Engineer: The target is a zinc finger DksA/TraR C4-type domain-containing protein from Pseudomonadota.

Target sequence: MSQALTAPQLDELKQRLLARRQELHAQMAQNRANLAPAENTAGSVSQDENARLANQTREVDTRLTALDADELARIDRALEAMDAGDYGLCDACGCAIPFERLKIEPMTQHCVACKSAWEHKKGIARA

Starting minibinder: PHLSAAQIRRLRGMWRRQYPRIKREFPRLSRAAFERLVEEALAVASRGEPMESFDDFVAERLNQ

Backbone model:
Amino acid sequence: MSQALTAPQLDELKQRLLARRQELHAQMAQNRANLAPAENTAGSVSQDENARLANQTREVDTRLTALDADELARIDRALEAMDAGDYGLCDACGCAIPFERLKIEPMTQHCVACKSAWEHKKGIARA
Amino acid sequence: PHLSAAQIRRLRGMWRRQYPRIKREFPRLSRAAFERLVEEALAVASRGEPMESFDDFVAERLNQ
């Protein structure tokens, strides 16, 4: 029997993704505000030290924005799959991913078998 | 073969839908070149060979 999602199951996952997408958009707007020019702190340390501290802060904020953008891209991809009718299919074999796994990780793209096989192959390929 | 014809059709459709998103990352990627990558990835998948992800498969070939 197919492990296809029921309509209520699909709707539950869709609502969770839509809510998370809204949260990410808000968070990315806040991160953009955090990247706005900040007051110079040169008065407390050398110019080189101030530049290093400012660069470290910018790098952290840039990484956080990139992580949000990556999650947003995965959410949008899952929502597009729901519209296309292929949400919950393994990206490597096309088999249905169980609802229990999608309930835990709604953006998962691989069934356990394919993920395990890839991890095993990586271990062998390194030898 | 490890994949049925239905699974192959599903994968092809799933992957072809990604062209606009992937082209934004690789602006010089033509549709024809992308479709060849899809068929290459399908050949790998149809033999049951593990693939990390379609995105990584494409990136590895386009970054070379």
């Amino acid at each position: 029997m197919s492990q296809a999602l029921t309509a209520p199951q699909l709707d539950e996952l869709k609502q969770r993704l839509l809510a998370r997408r809204q949260e990410l958009h808000a968070q990315m707007a806040q991160n953009r505000a955090n990247l706005a020019p900040a007051e110079n702190t040169a008065g407390s340390v050398s110019q080189d030290e101030n530049a290093r501290l400012a660069n470290q802060t910018r790098e952290v904020d840039t990484r956080l924005t990139a992580l949000d953008a990556d999650e947003l891209a995965r959410i949008d991809r899952a929502l597009e799959a729901m519209d296309a009718g292929d949400y919950g299919l393994c990206d490597a074999c096309g088999c249905a991913i169980p609802f229990e796994r999608l309930k835990i990780e709604p953006m998962t793209q691989h069934c356990v078998a394919c993920k395990s096989a890839w991890e095993h192959k990586k271990g062998i390929a390194r030898a | 073969p490890h994949l049925s014809a239905a699974q192959i059709r599903r994968l092809r459709g799933m992957w072809r839908r990604q062209y606009p998103r992937i082209k934004r990352e690789f602006p010089r990627l033509s549709r024809a070149a992308f479709e060849r990558l899809v068929e290459e990835a399908l050949a790998v998948a149809s033999r049951g060979e593990p693939m990390e992800s379609f995105d990584d498969f494409v990136a590895e070939r386009l970054n070379q």

Analyst: Every structure and binding effect here is a prediction from computer-modelled interfaces, not a measurement.

Engineer: How does the binder fare with L3->V, L11->H and R21->E?

Analyst: It greatly underperforms the start in silico, so the start remains our reference. There, binder L3 rests on target C93, L11 covers the target loop from D91 to G94, and R21 lies against target R77. Glutamate could relieve that pairing of positive charges, but the variant has no reliable pose, and the substitutions cannot be judged separately.

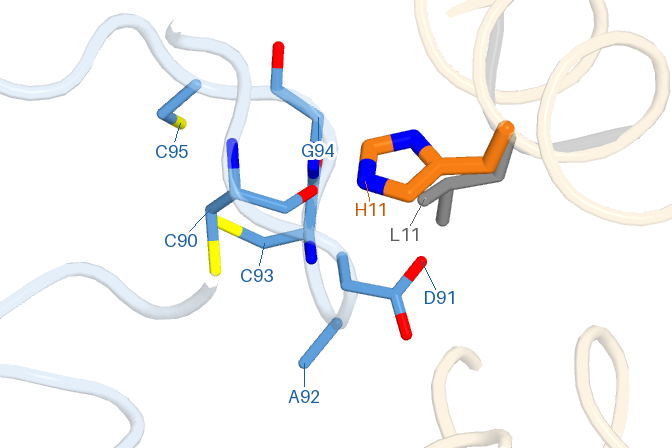
L11->H laid onto the earlier design's pose beside target C90 to C95, with the old side chain gray, the new one orange and target residues blue. Only one of the repeated predictions is pictured each time, with dashes for its possible hydrogen bonds; only those that persist from model to model count as bonds in the text.

Engineer: What about L11->R with R17->L, both in the binder's first helix?

Analyst: This pair underperforms badly and is dropped. Its placement is uncertain, but it puts a charge where leucine covers the target loop, and L17 cannot reproduce arginine's salt bridge with target D86. Either could be costly.

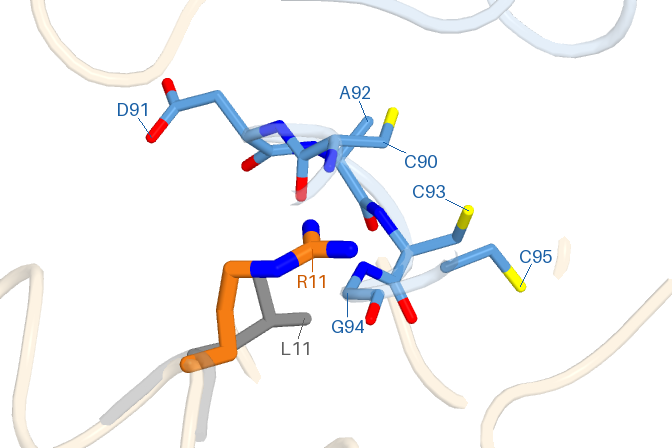
L11->R laid onto the earlier design's pose, with target C90 to C95.

Engineer: And L3->M with A45->Q?

Analyst: They run about level with the reference, which stays. Binder Q45, in the second helix, gains a hydrogen bond to the backbone of target A92, while M3 only grazes target C93. Elsewhere, binder Q18 gains a hydrogen bond to target D91 as W15 loses its bond to that side chain, and binder Q7 loses its bond to C93. Gains and losses may cancel.

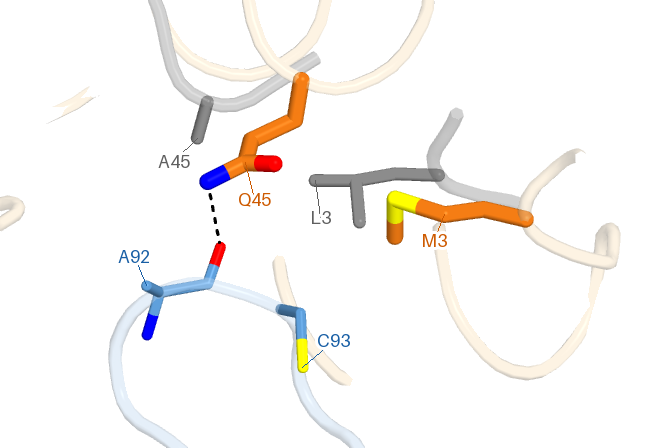
L3->M and A45->Q with target A92 and C93.

Engineer: What comes of Q7->A, R10->E and Q18->H?

Analyst: The variant underperforms by a wide margin, and no dependable pose emerges. Alanine cannot make binder Q7's hydrogen bond to the backbone of target C93. In the reference, R10 only brushes target L89 and G94, and Q18 brushes target R77. The missing bond is one candidate cause, and the charge reversal is another.

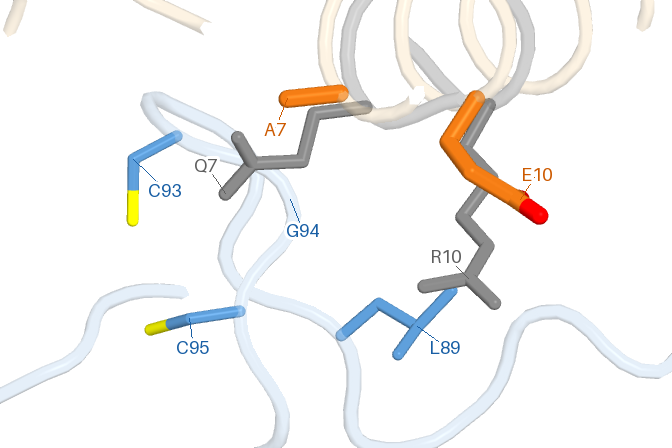
Q7->A and R10->E with target L89, C93, G94 and C95.

Engineer: This round has P50->L and S53->Y, in the loop before the binder's third helix. How does it compare?

Analyst: It underperforms, so neither is kept. Binder Y53 packs against target Q109 and H110, where serine offered little, and M51 picks up target K121. However, L50 gives up proline's seat on target A117, W118 and K121. Losing that helical patch may outweigh the new packing.

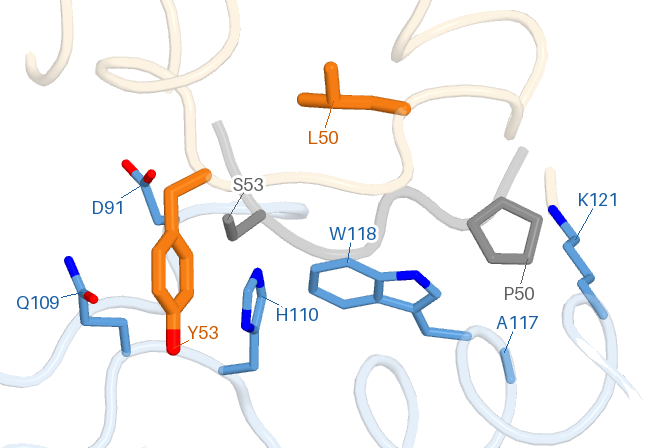
S53->Y and P50->L with target D91, Q109, H110, A117, W118 and K121.

Engineer: How about L11->F with D55->T?

Analyst: That heavily underperforms the reference and cannot be placed with confidence. Phenylalanine is hydrophobic like leucine, but its ring may fit the target loop poorly. Threonine also removes the charge that pairs the binder's third helix with target R77.

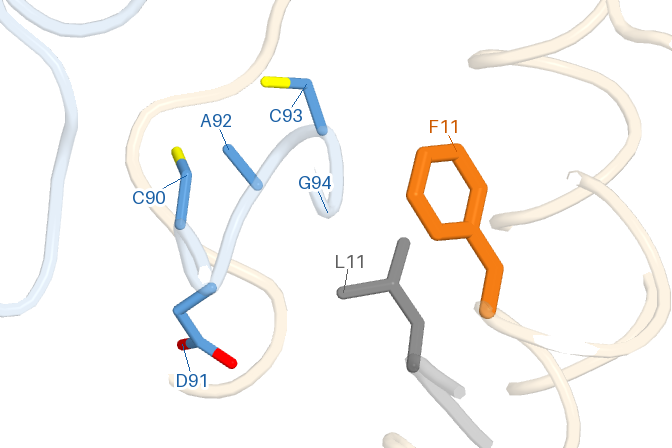
L11->F with target C90 to G94.

Engineer: What happens with L11->I and E52->M?

Analyst: They underperform severely in silico, leaving the pose unresolved. Isoleucine branches closer to the backbone than leucine, which could spoil the fit along target D91 to G94. Binder E52 lies on target W118 and bonds through its backbone to target H110, so its replacement could also contribute.

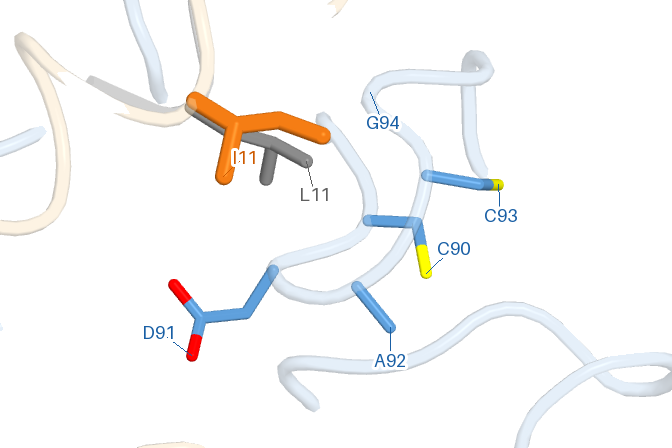
L11->I with target C90 to G94.

Engineer: And E49->I with E52->A?

Analyst: The result roughly matches the reference, so nothing is adopted. Binder I49 skims target K121 as glutamate did. A52 still meets target W118 but loses the backbone hydrogen bond to target H110. Neither that bond nor these loop charges appear essential.

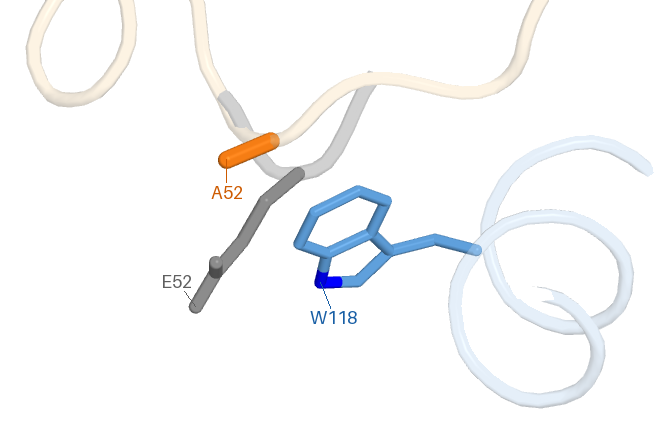
E52->A with target W118.

Engineer: Where do R21->Y and P50->M leave the design?

Analyst: It underperforms, and the reference holds. Tyrosine removes a positive charge beside target R77, while flexible methionine replaces the proline on target A117, W118 and K121. Proline's loss is a plausible cause, as with P50->L, but there is no trustworthy pose to show it.

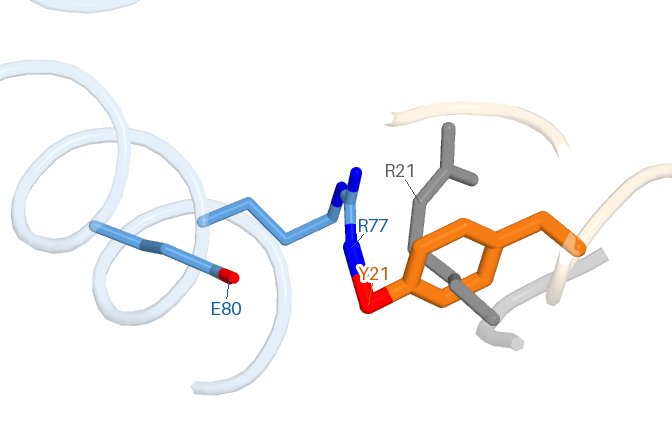
R21->Y with target R77 and E80.

Engineer: What does L11->I do alongside Q18->W?

Analyst: The pair underperforms sharply, again without a settled pose. Tryptophan adds bulk where binder Q18 scarcely reaches target R77. Isoleucine has now fared poorly with different partners, which suggests that the target loop favors leucine's particular shape.

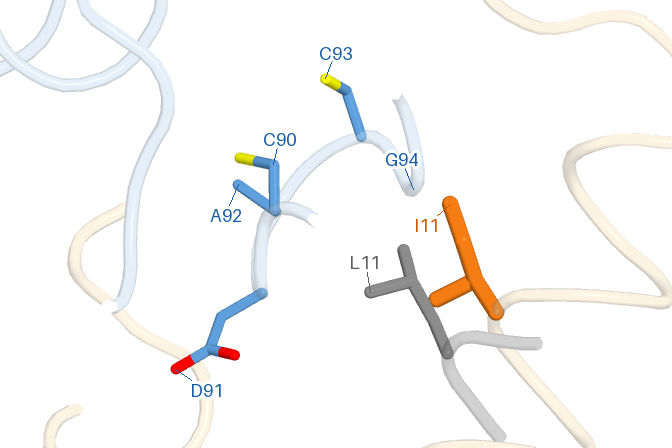
L11->I beside the target loop from C90 to G94.

Engineer: How about W15->R with E52->P?

Analyst: This outperforms the reference in silico and replaces it. Binder R15 keeps the hydrogen bond to the backbone of target D91, but loses tryptophan's packing and side-chain bond there. P52 stays on target W118 without the bond to target H110. These contacts do not explain the gain. Arginine may suit the acidic neighborhood, or proline may stiffen the binder loop.

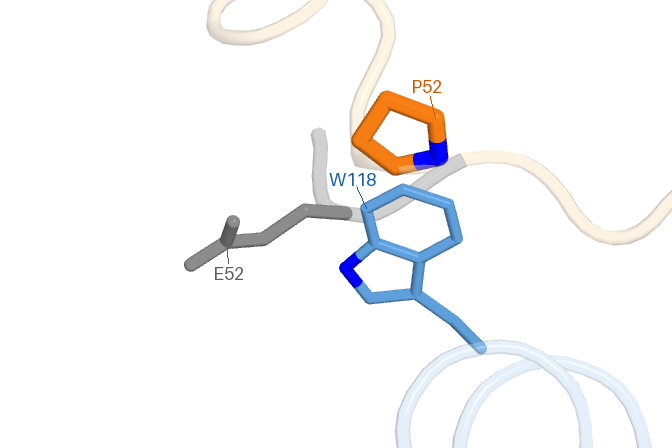
E52->P with target W118.

Engineer: From that design, what do R10->Y and R15->N give?

Analyst: They greatly underperform and are discarded. In the reference, binder R10 now lies against target L89 and G94 and bonds to the G94 backbone, while R15 bonds to the backbone of target D91. Both bonds may depend on arginine's flexible reach, though the variant's own contacts are uncertain.

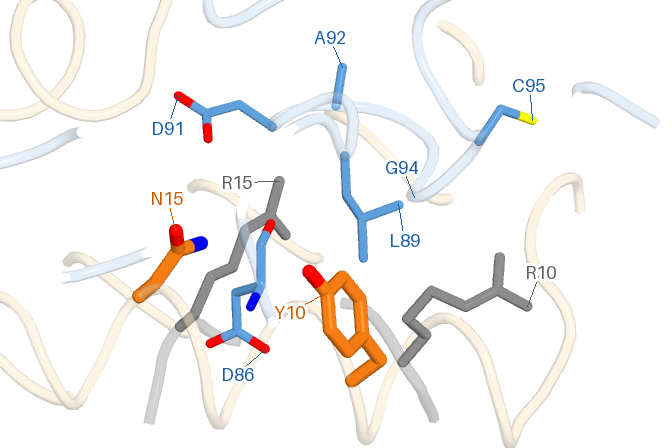
R10->Y and R15->N with target D86, L89, D91, A92, G94 and C95.

Engineer: What about Q7->N, Q18->R and S53->L?

Analyst: Together they outperform the reference, and all are carried forward. Binder N7 preserves the hydrogen bond to the backbone of target C93. R18 forms a salt bridge with target D91, where Q18 had no lasting contact. L53 turns serine's light touch into packing against target D91, Q109 and H110. Binder R21 also gains packing and a salt bridge with target E80. Charge pairing and fuller packing may both help, but no substitution is isolated.

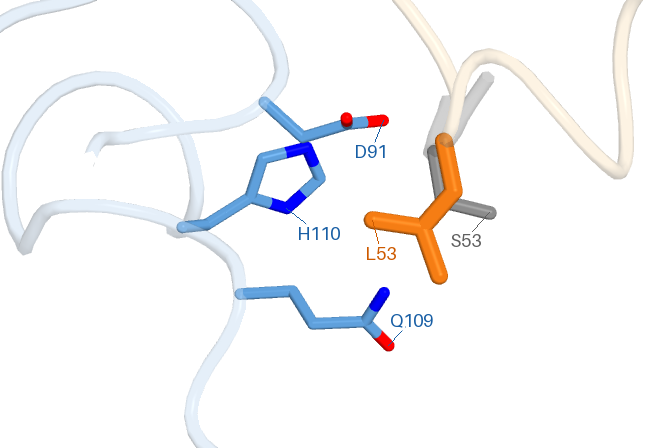
S53->L with target D91, Q109 and H110.

Engineer: And A6->R with S46->D?

Analyst: The variant outperforms in silico and becomes the reference. Neither position, in the binder's first and second helices, holds a steady target contact before or after. Binder N7 gains packing against target C93, so the benefit may be indirect, but its cause is unclear.

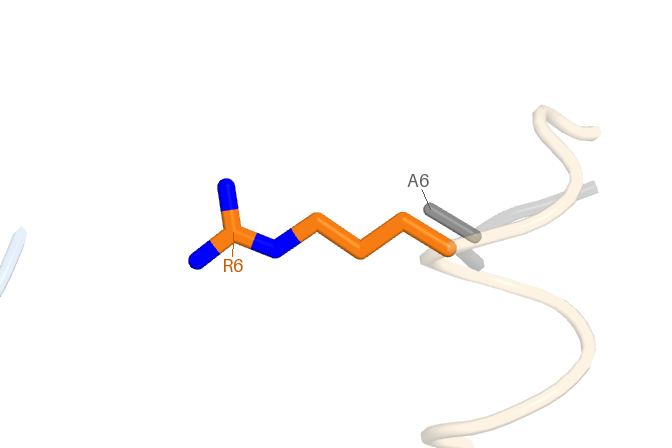
A6->R, with no target residue close enough to be drawn.

Engineer: How do L11->R and M51->Q compare?

Analyst: They underperform by a large margin and are not kept. Binder R11 bonds to the backbone of target A92 and still meets C93 and G94, but loses leucine's packing against D91 and A92. Q51 stays marginal, like methionine. Binder N7 and R21 also lose packing, though D55 gains a salt bridge with target R77. The new polar contacts apparently cannot replace the close fit.

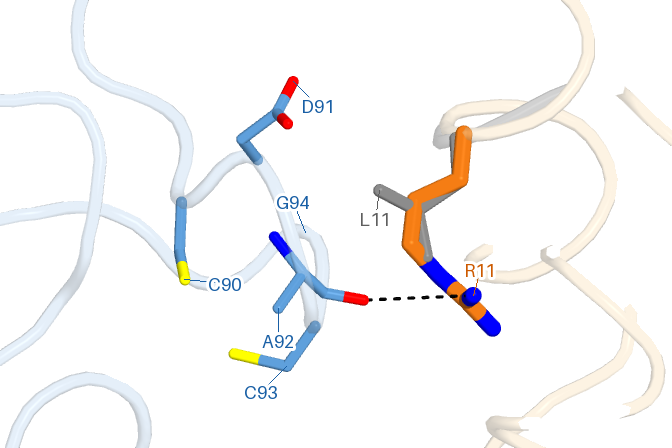
L11->R with target C90 to G94.

Engineer: What follows from A45->I and D55->H?

Analyst: The design strongly underperforms, leaving the reference unchanged. Binder I45 presses against target A92, which alanine only grazed, and H55 scarcely reaches target R77, like D55 in this reference. Binder N7 loses its packing against target C93. Crowding of the loop or the lost negative charge might matter, but the contacts hardly explain so large a drop.

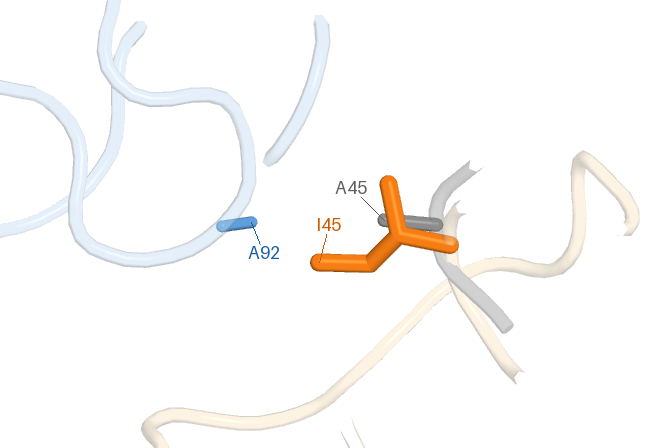
A45->I with target A92.

Engineer: And a round with R10->K, M14->Y and R18->E?

Analyst: It underperforms heavily, with no convincing pose. Binder E18 would bring a like charge to target D91 in place of a salt bridge. Tyrosine may not fit where M14 rests on target D86 and L89, and lysine may not preserve R10's bond to the backbone of target G94.

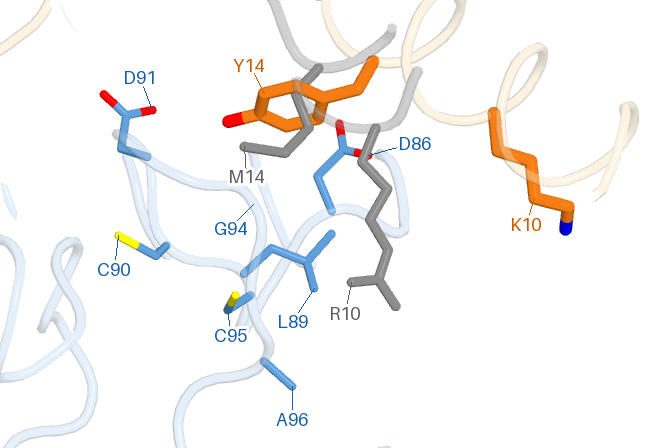
M14->Y and R10->K laid onto the earlier design's pose, with target residues including D86, L89, D91 and G94.

Engineer: What do R10->W and P50->W do?

Analyst: They greatly underperform in silico and are dropped. Binder W10 keeps contact with target L89 but loses the bond to G94. W50 meets target H110, C114 and W118, leaving A117 and K121. Binder L11 loses packing against target D91, and M14 against target L89, suggesting that the large rings disturb the wider fit.

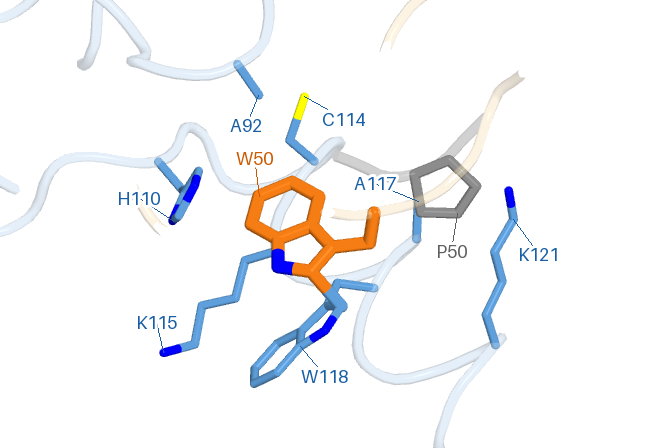
P50->W with target residues including H110, C114, A117, W118 and K121.

Engineer: Which design is best overall?

Analyst: The one carrying A6->R, Q7->N, W15->R, Q18->R, S46->D, E52->P and S53->L. It far outperforms the start in silico, and its interface is predicted with confidence.

Its sequence: PHLSARNIRRLRGMRRRRYPRIKREFPRLSRAAFERLVEEALAVADRGEPMPLFDDFVAERLNQ

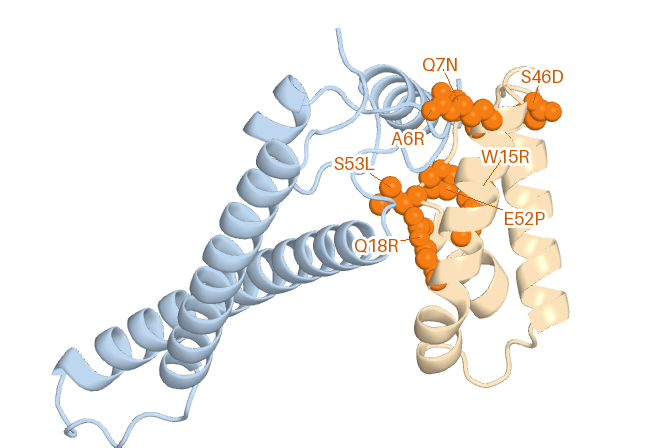
The whole final complex, with the target pale blue, the binder pale orange and side chains that differ from the start as orange spheres.

Engineer: So what does this target want from a binder?

Analyst: The predictions favor a helix fitted closely to the target loop from L89 to G94, with leucine at binder position 11 and methionine at 14. Around them, hydrogen-bond donors N7, R10 and R15 reach the backbone of target C93, G94 and D91, respectively. Positive side chains at 17, 18 and 21 pair with target D86, D91 and E80. In the binder's loop, the favored side chains are nonpolar and modest in size: P50 and P52 on target W118, and L53 against target Q109 and H110. Next to them, the backbone of binder F54 bonds to target D91.

The predictions disfavor replacing binder L11, even with isoleucine, or P50, and they disfavor acidic side chains at 10 or 18 and aromatic ones at 10. Those substitutions always came with others, so each warning is an inference. An added contact is also no assurance of better predicted binding when existing packing is lost.